Client: What is the target, and where is its site?

Consultant: It is a peptidase A2 domain-containing protein from the Patescibacteria group, possibly just one domain. The site spans strands, loops and a helical patch. All structures and outcomes here are computed, not measured.

Client: The target sequence is MQHNTYPYFHLQENIYKPWIEVRLGSPLTHKVLPHPVVALIDSGADVCFCSDALASYLGVASTKKNVKKEKFTAANNQIFTAYKINLRLYACGREYICPFFICSELPHETPIILGQKGFFTNHKILFDFPNKLMEIDTL

The starting nanobody is DVQLVESGGGLVQPGGSLRLSCAASESLFEFYIYAWYRQGPGEQRELVAVIASDGLTNYADSVKGRFTISRDNAKNMVYLLMSNLRPEDTAVYYCNRYWSDPWGQGTQVTVSS

Predicted complex (target, then binder):
Amino acid sequence: MQHNTYPYFHLQENIYKPWIEVRLGSPLTHKVLPHPVVALIDSGADVCFCSDALASYLGVASTKKNVKKEKFTAANNQIFTAYKINLRLYACGREYICPFFICSELPHETPIILGQKGFFTNHKILFDFPNKLMEIDTL
Amino acid sequence: DVQLVESGGGLVQPGGSLRLSCAASESLFEFYIYAWYRQGPGEQRELVAVIASDGLTNYADSVKGRFTISRDNAKNMVYLLMSNLRPEDTAVYYCNRYWSDPWGQGTQVTVSS
């Protein structure tokens, strides 16, 4: 079990974001993002999401024709579809095979959303906003 | 892989302005957070300004109101517009992805009469 502490991202005056930097890879193509990208830790998301552009870089966007589409409801009650792909998530000092849903119109400010199934199922997270810190334990 | 090339430094008088540029040849530029840092003579490197992928920014207190960070995702460029320059702004300025190694050569800014 590993314990890690991450600061909230401090932006413009009093804006603090629960962001961590992660990498993604594909066990199918063996491609890995060349540098970490930010991911939103989102307890309100049922699953993990990844933008179509990152999936294309990893060489897995072309497989979406052969994968099952699933429907999701955004916070504004709009319904969108996404494809499930297993990716290698490099986060919190470890790497895991994590299900990601690839969405061409990701409705969030980050290209990666770390949701309950796939991220929170493998981590205990304390959001300590008064101290602007997140404490993350890998299970 | 990826190269971050800083340019636009030079010698300038107090009260003057310079615009630093950072060219990034990377395909995922739009998803990265970029920052400008500086290191003065005998000093540790310090964060000057940061710009997130969505365009939100933050600044060190010493440069607020005088410096402006911006980005052009179509051109893979990050900029630092420095105004009302002071002798204490003299430093080598570095552009990098936030919390990344390695560092480039930087660009020298010298503020002197």
């Amino acid at each position: 079990m590993q314990h890690n502490t991450y600061p909230y991202f401090h932006l413009q005056e009093n804006i603090y974001k629960p962001w961590i930097e992660v990498r993604l890879g594909s066990p199918l193509t063996h491609k890995v993002l060349p540098h970490p990208v930010v991911a939103l830790i989102d307890s309100g998301a049922d699953v993990c999401f990844c933008s179509d552009a990152l999936a294309s870089y990893l060489g897995v966007a072309s497989t979406k024709k052969n994968v099952k589409k699933e429907k999701f409801t955004a916070a504004n009650n709009q319904i969108f579809t996404a494809y499930k792909i297993n990716l290698r998530l490099y986060a919190c000092g470890r790497e895991y095979i994590c299900p990601f849903f690839i969405c061409s119109e990701l409705p969030h400010e980050t290209p990666i959303i770390l949701g309950q199934k796939g991220f929170f199922t493998n981590h205990k997270i304390l959001f300590d906003f008064p101290n602007k810190l997140m404490e993350i334990d890998t299970l | 892989d990826v190269q971050l090339v800083e340019s636009g430094g030079g010698l300038v008088q107090p009260g003057g302005s310079l615009r630093l540029s950072c060219a990034a040849s990377e395909s995922l530029f739009e998803f990265y957070i970029y920052a400008w840092y500086r290191q003065g003579p005998g000093e540790q490197r310090e964060l000057v300004a940061v710009i997130a992928s969505d365009g939100l920014t933050n600044y060190a207190d010493s440069v607020k109101g005088r410096f402006t960070i911006s980005r052009d995702n179509a051109k893979n460029m990050v900029y630092l517009l420095m105004s009302n320059l002071r002798p204490e702004d003299t430093a080598v300025y570095y552009c990098n992805r936030y919390w990344s190694d390695p560092w480039g050569q930087g660009t020298q800014v010298t503020v002197s009469s």

Numbering is sequential along each chain, with no antibody scheme. Is the nanobody's S100E variant predicted to strengthen or weaken binding?

Consultant: Predicted to weaken it greatly. S100 in CDR3 has no steady target contact, and with glutamate there the complex cannot be placed reliably. The contacts do not explain why.

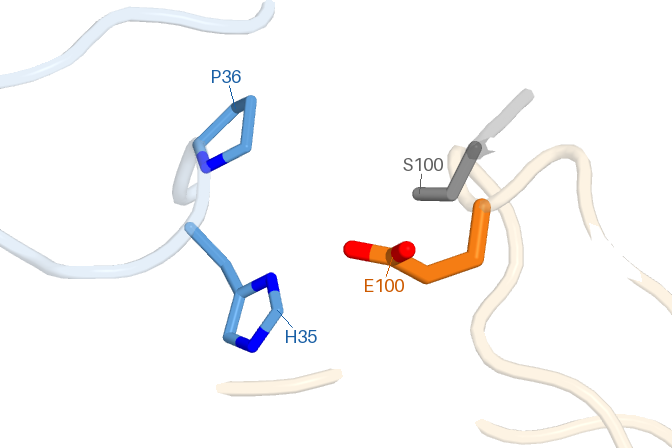
S100E near target H35 and P36, with the old side chain gray, the new one orange and target residues blue. Throughout, dashed lines are the polar contacts of just the one model drawn; some don't hold up in repeat predictions, and the text doesn't count them.

Client: Would S53A, N58A and Y98R together hurt the binder's grip?

Consultant: Yes, predicted binding falls sharply, with no dependable pose. S53 only grazes target E109, but N58 in CDR2 hydrogen-bonds to target H10, and Y98 rests against target F9. Alanine cannot make those side-chain bonds, though no change is isolated.

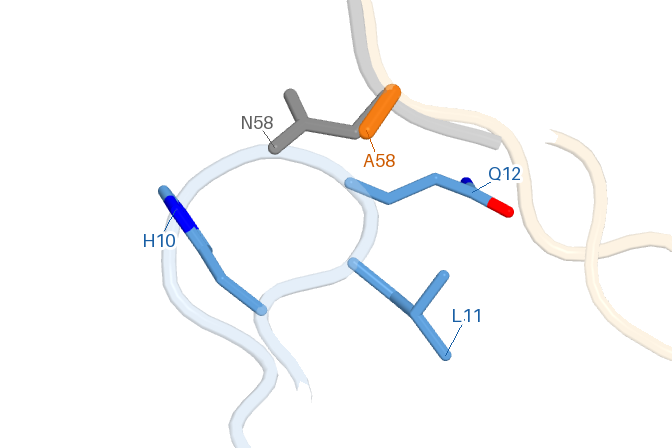
N58A laid onto the earlier pose, with target H10, L11 and Q12.

Client: Does combining L28M, Y32L and A52R compromise recognition?

Consultant: Yes, severely in the prediction, leaving the pose uncertain. In CDR1, L28 meets target L54 and Y57, and Y32 meets target H35 and V37. A52 in CDR2 sits against target L11 and W19, where a long, charged arginine may not fit.

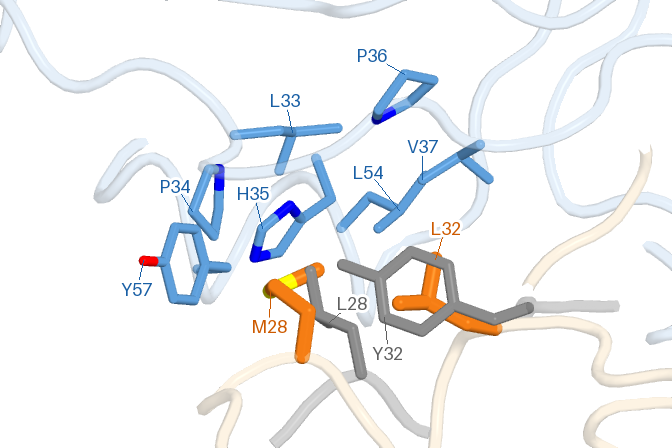
L28M and Y32L with target H35, V37, L54 and Y57.

Client: Evaluate S27R with F31L: better binder, worse or equivalent?

Consultant: A far worse predicted binder, with no settled placement. S27 just brushes target Y57, whereas F31 nestles against target A53, L54 and P111. Leucine may fill that hydrophobic patch poorly, or the arginine may interfere.

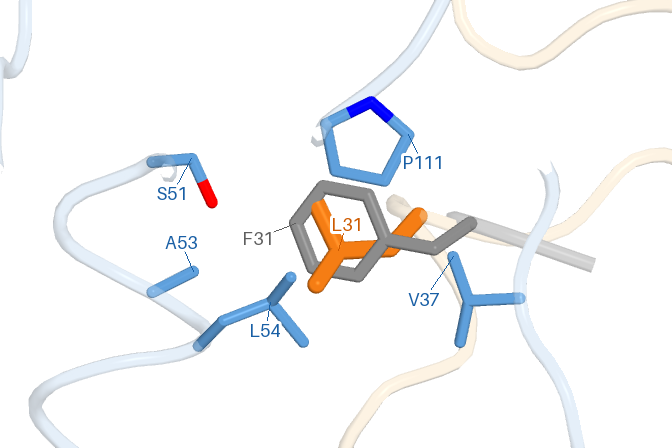
F31L with target A53, L54 and P111.

Client: Is the L28F, F31K, Y98N variant a downgrade?

Consultant: Yes, a large predicted downgrade, without a trustworthy pose. It enlarges a side chain facing the target's helix, puts charge in F31's hydrophobic patch and removes the ring beside target F9. Any of these could be responsible.

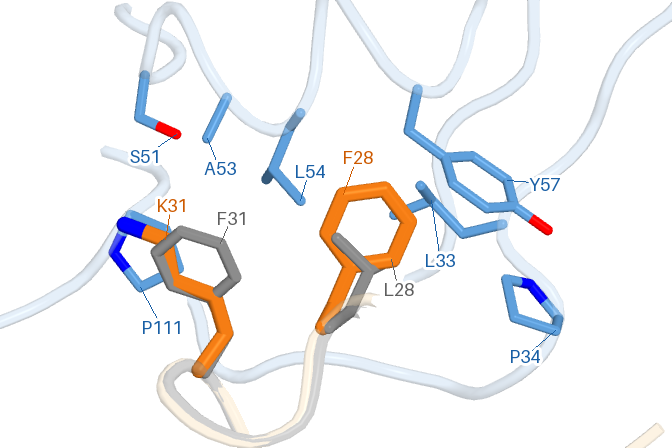
F31K and L28F laid onto the earlier pose, with target A53, L54, Y57 and P111.

Client: Is L28S with Y32F and G55S predicted to strengthen or weaken binding?

Consultant: To weaken it greatly, and no clear pose emerges. Serine offers target L54 and Y57 little hydrophobic surface. Binder position 32 also loses its hydroxyl, and G55, lightly touching target Q12, loses flexibility. Their shares are unknown.

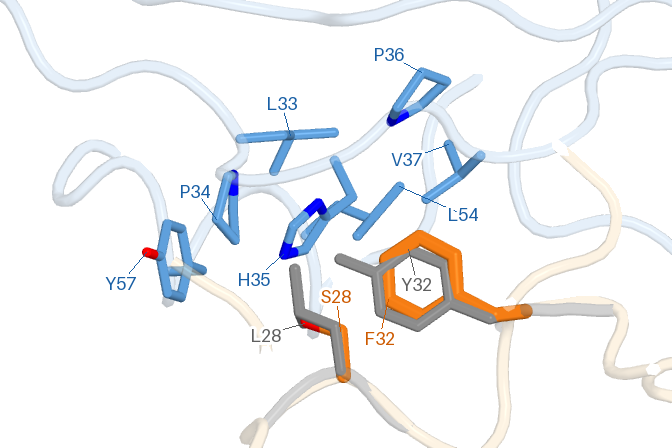
L28S and Y32F laid onto the earlier pose, with target H35, V37, L54 and Y57.

Client: Would F31Q, G55M and R97P hurt the grip?

Consultant: Yes, heavily in the model, which finds no convincing placement. F31's ring gives way to a polar group, G55 gains bulk, and proline cannot reproduce R97's hydrogen bond to target H35. The starting design remains the best design so far.

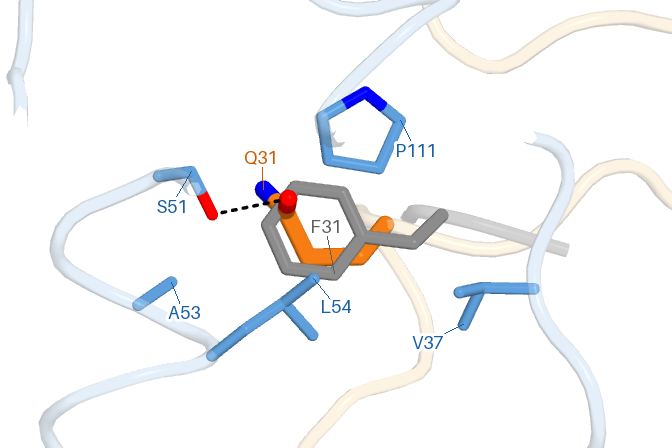
F31Q with target A53, L54 and P111.

Client: Does I33V with D54G compromise recognition?

Consultant: No, predicted recognition improves, and both changes carry forward. Valine keeps isoleucine's contacts with target F9 and V38 but loses W19. Binder D54 presses against the like-charged target E109, while glycine only skims H108 and E109. Relieving that repulsion plausibly helps, though the changes come together.

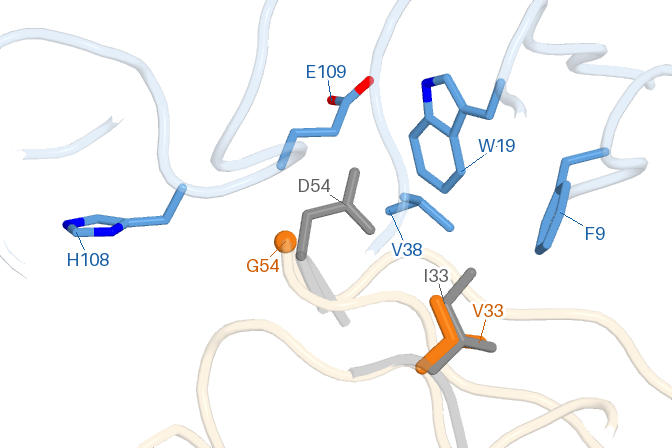
I33V and D54G with target F9, W19, V38, H108 and E109.

Client: Evaluate E26Q, A52K and Y98F on that new design.

Consultant: A much worse predicted binder, with its pose unresolved. E26 hardly reaches target H35, and phenylalanine preserves a ring for target F9. Lysine crowding target L11 and W19 is my suspicion, but it is not isolated.

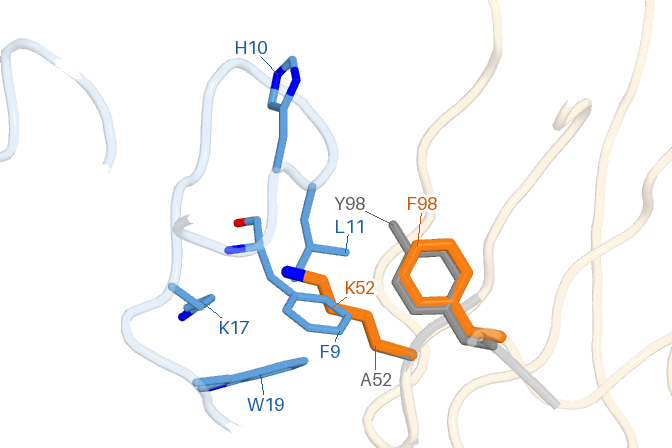
Y98F and A52K laid onto the earlier pose, with target F9, L11 and W19.

Client: Is S53Q, G54V, N58Y a downgrade from the best design so far?

Consultant: Yes, a steep predicted downgrade, with no reliable pose. S53 now hydrogen-bonds to the backbone of target H108 and E109, with G54 alongside, and N58 bonds to target H10. All the replacements are bulkier and may crowd these close approaches.

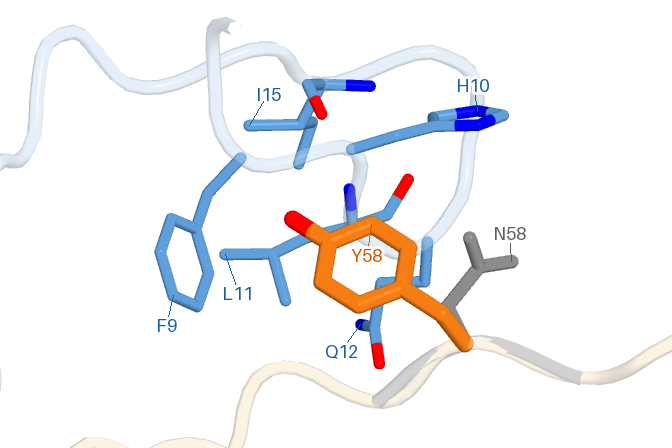
N58Y laid onto the earlier pose, with target H10, L11 and Q12.

Client: Is F31R with S53V predicted to strengthen or weaken binding?

Consultant: To weaken it greatly, leaving the placement in doubt. Arginine brings charge to the hydrophobic patch at target A53, L54 and P111, and valine lacks the hydroxyl that reaches the target's backbone. Either could matter.

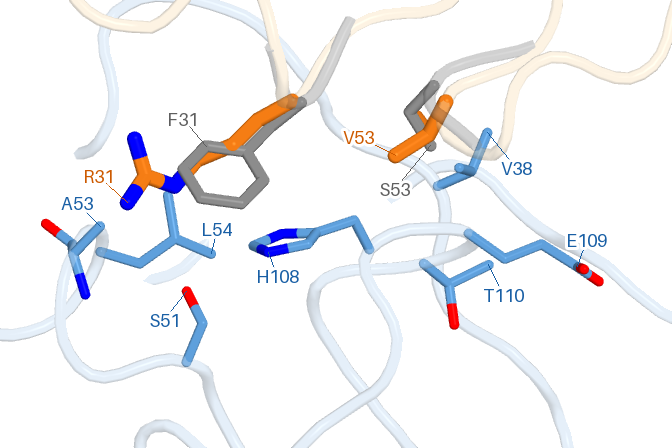
F31R and S53V laid onto the earlier pose, with target A53, L54, H108 and E109.

Client: Would S100E hurt the grip of the design carrying I33V and D54G?

Consultant: No, it is predicted to improve it, and it is kept. Where serine has no lasting contact, glutamate lies against target H35 and hydrogen-bonds to it. Binder D1, F31 and W99 also gain contacts with target H35, H108 and F9, respectively. Given its effect on the starting design, this change evidently depends on its background.

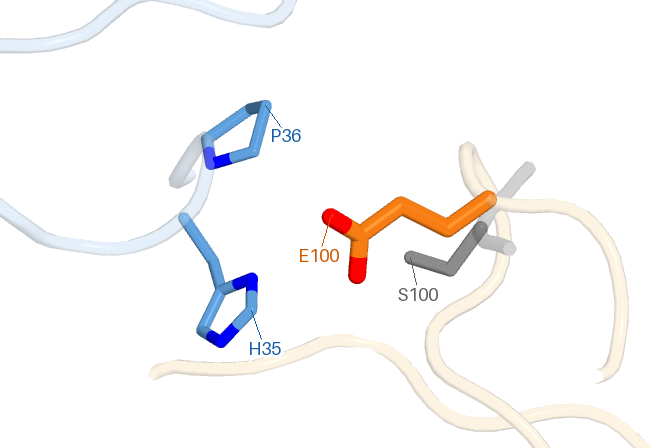
S100E with target H35 and P36.

Client: Does A52H with S53G and N58Q compromise recognition?

Consultant: Yes, predicted recognition suffers badly, and the pose is indeterminate. Histidine adds bulk against target L11 and W19, glycine gives up serine's bond to the target H108 backbone, and glutamine may overreach target H10.

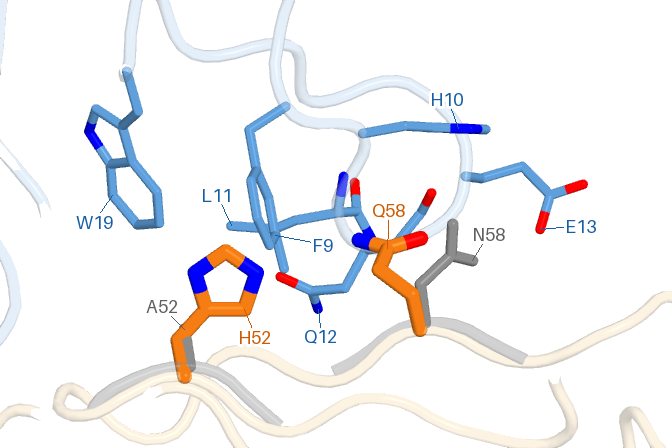
N58Q and A52H laid onto the earlier pose, with target H10, L11 and W19.

Client: Evaluate L56D: better, worse or equivalent?

Consultant: A worse predicted binder. Leucine in CDR2 touches target L11 and Q12, while aspartate keeps only L11. Binder D1 and E30 also lose touch with target H35 and H108, respectively. A carboxylate probably suits this partly hydrophobic spot poorly, especially near target E109.

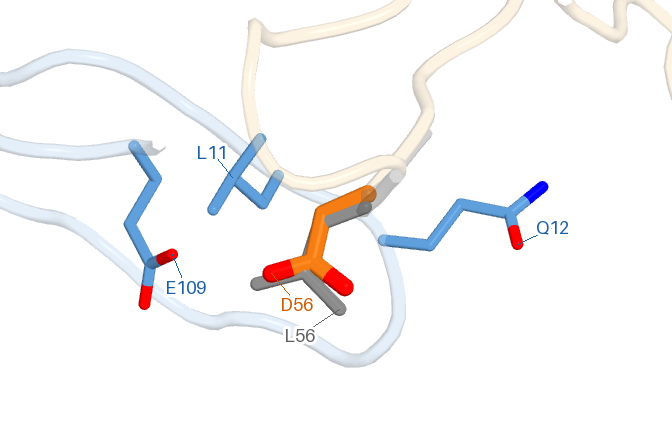
L56D with target L11, Q12 and E109.

Client: Is S53G alone a downgrade?

Consultant: No, essentially a lateral move in the prediction, and it is not adopted. The hydrogen bond to the target H108 backbone gives way to faint contact with H108 and E109. That bond seems dispensable, which points to A52H or N58Q in the earlier combination.

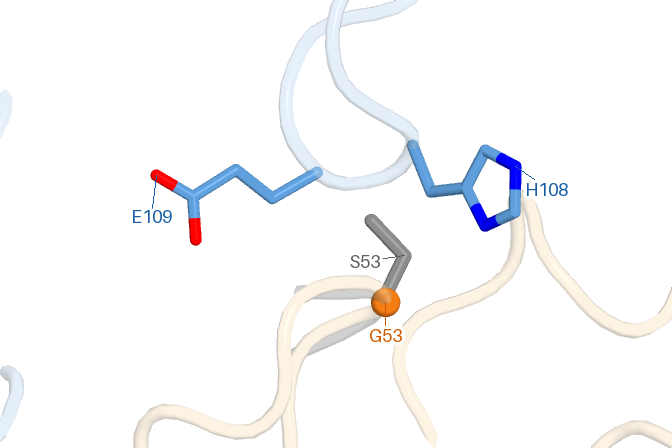
S53G with target H108 and E109.

Client: Is V33L with S53G and T57H predicted to strengthen or weaken binding?

Consultant: To strengthen it, and all three carry forward. Leucine settles against target F9 and V38, which valine by now only grazes. Histidine keeps threonine's backbone pairing with target Q12, adding a hydrogen bond and side-chain contact. Glycine again gives up the bond to target H108.

Binder G55 and L56 gain backbone hydrogen bonds to target E109, and L56 reaches target W19, while binder D1 and W99 leave target H35 and F9. Since S53G alone changes little, the gain probably involves V33L, T57H or the combination.

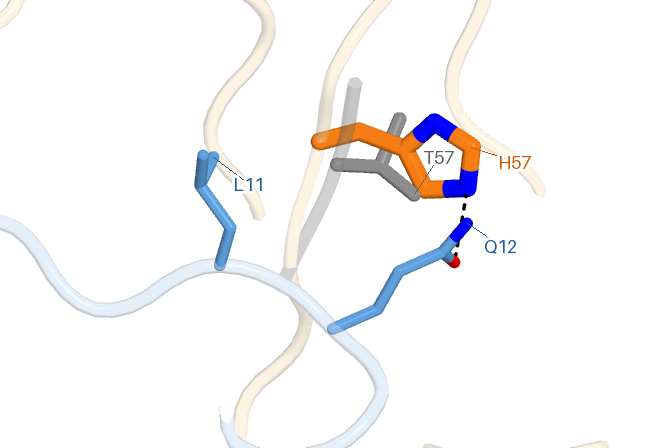
T57H with target L11 and Q12.

Client: Which design is best overall?

Consultant: That last variant, carrying I33L, S53G, D54G, T57H and S100E relative to the start. Its predicted binding is far better, and its modelled interface is confident.

Its sequence is DVQLVESGGGLVQPGGSLRLSCAASESLFEFYLYAWYRQGPGEQRELVAVIAGGGLHNYADSVKGRFTISRDNAKNMVYLLMSNLRPEDTAVYYCNRYWEDPWGQGTQVTVSS

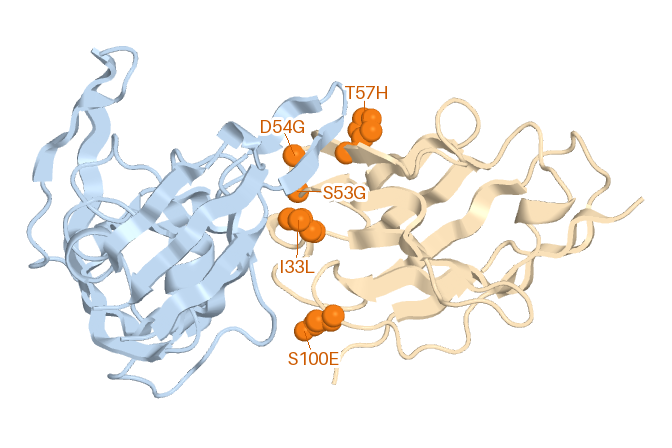
The whole final complex, target pale blue and binder pale orange, with side chains that differ from the start as orange spheres.

Client: What does this target want from a binder?

Consultant: The predictions favor hydrophobic and aromatic side chains in CDR1: L28 and F31 against the target's helix, Y32 along target H35 to V37, and L33 against target F9 and V38.

In CDR2 they favor small residues at 52 to 55, with backbone bonds to target E109, and leucine at 56 against target L11 and W19. Binder H57 and N58 supply hydrogen bonds to target Q12 and H10.

In CDR3, Y98 covers target F9, and W99 lies across target I20, E21, V37 and V38. R97 and E100 hydrogen-bond to target H35, although E100 helps only once I33V and D54G are present.

The predictions argue against aspartate at binder position 56 and probably 54. They also discourage bulk at 52 and replacing L28, F31, Y32, N58 or Y98, but those warnings are tentative because they rest on combined changes.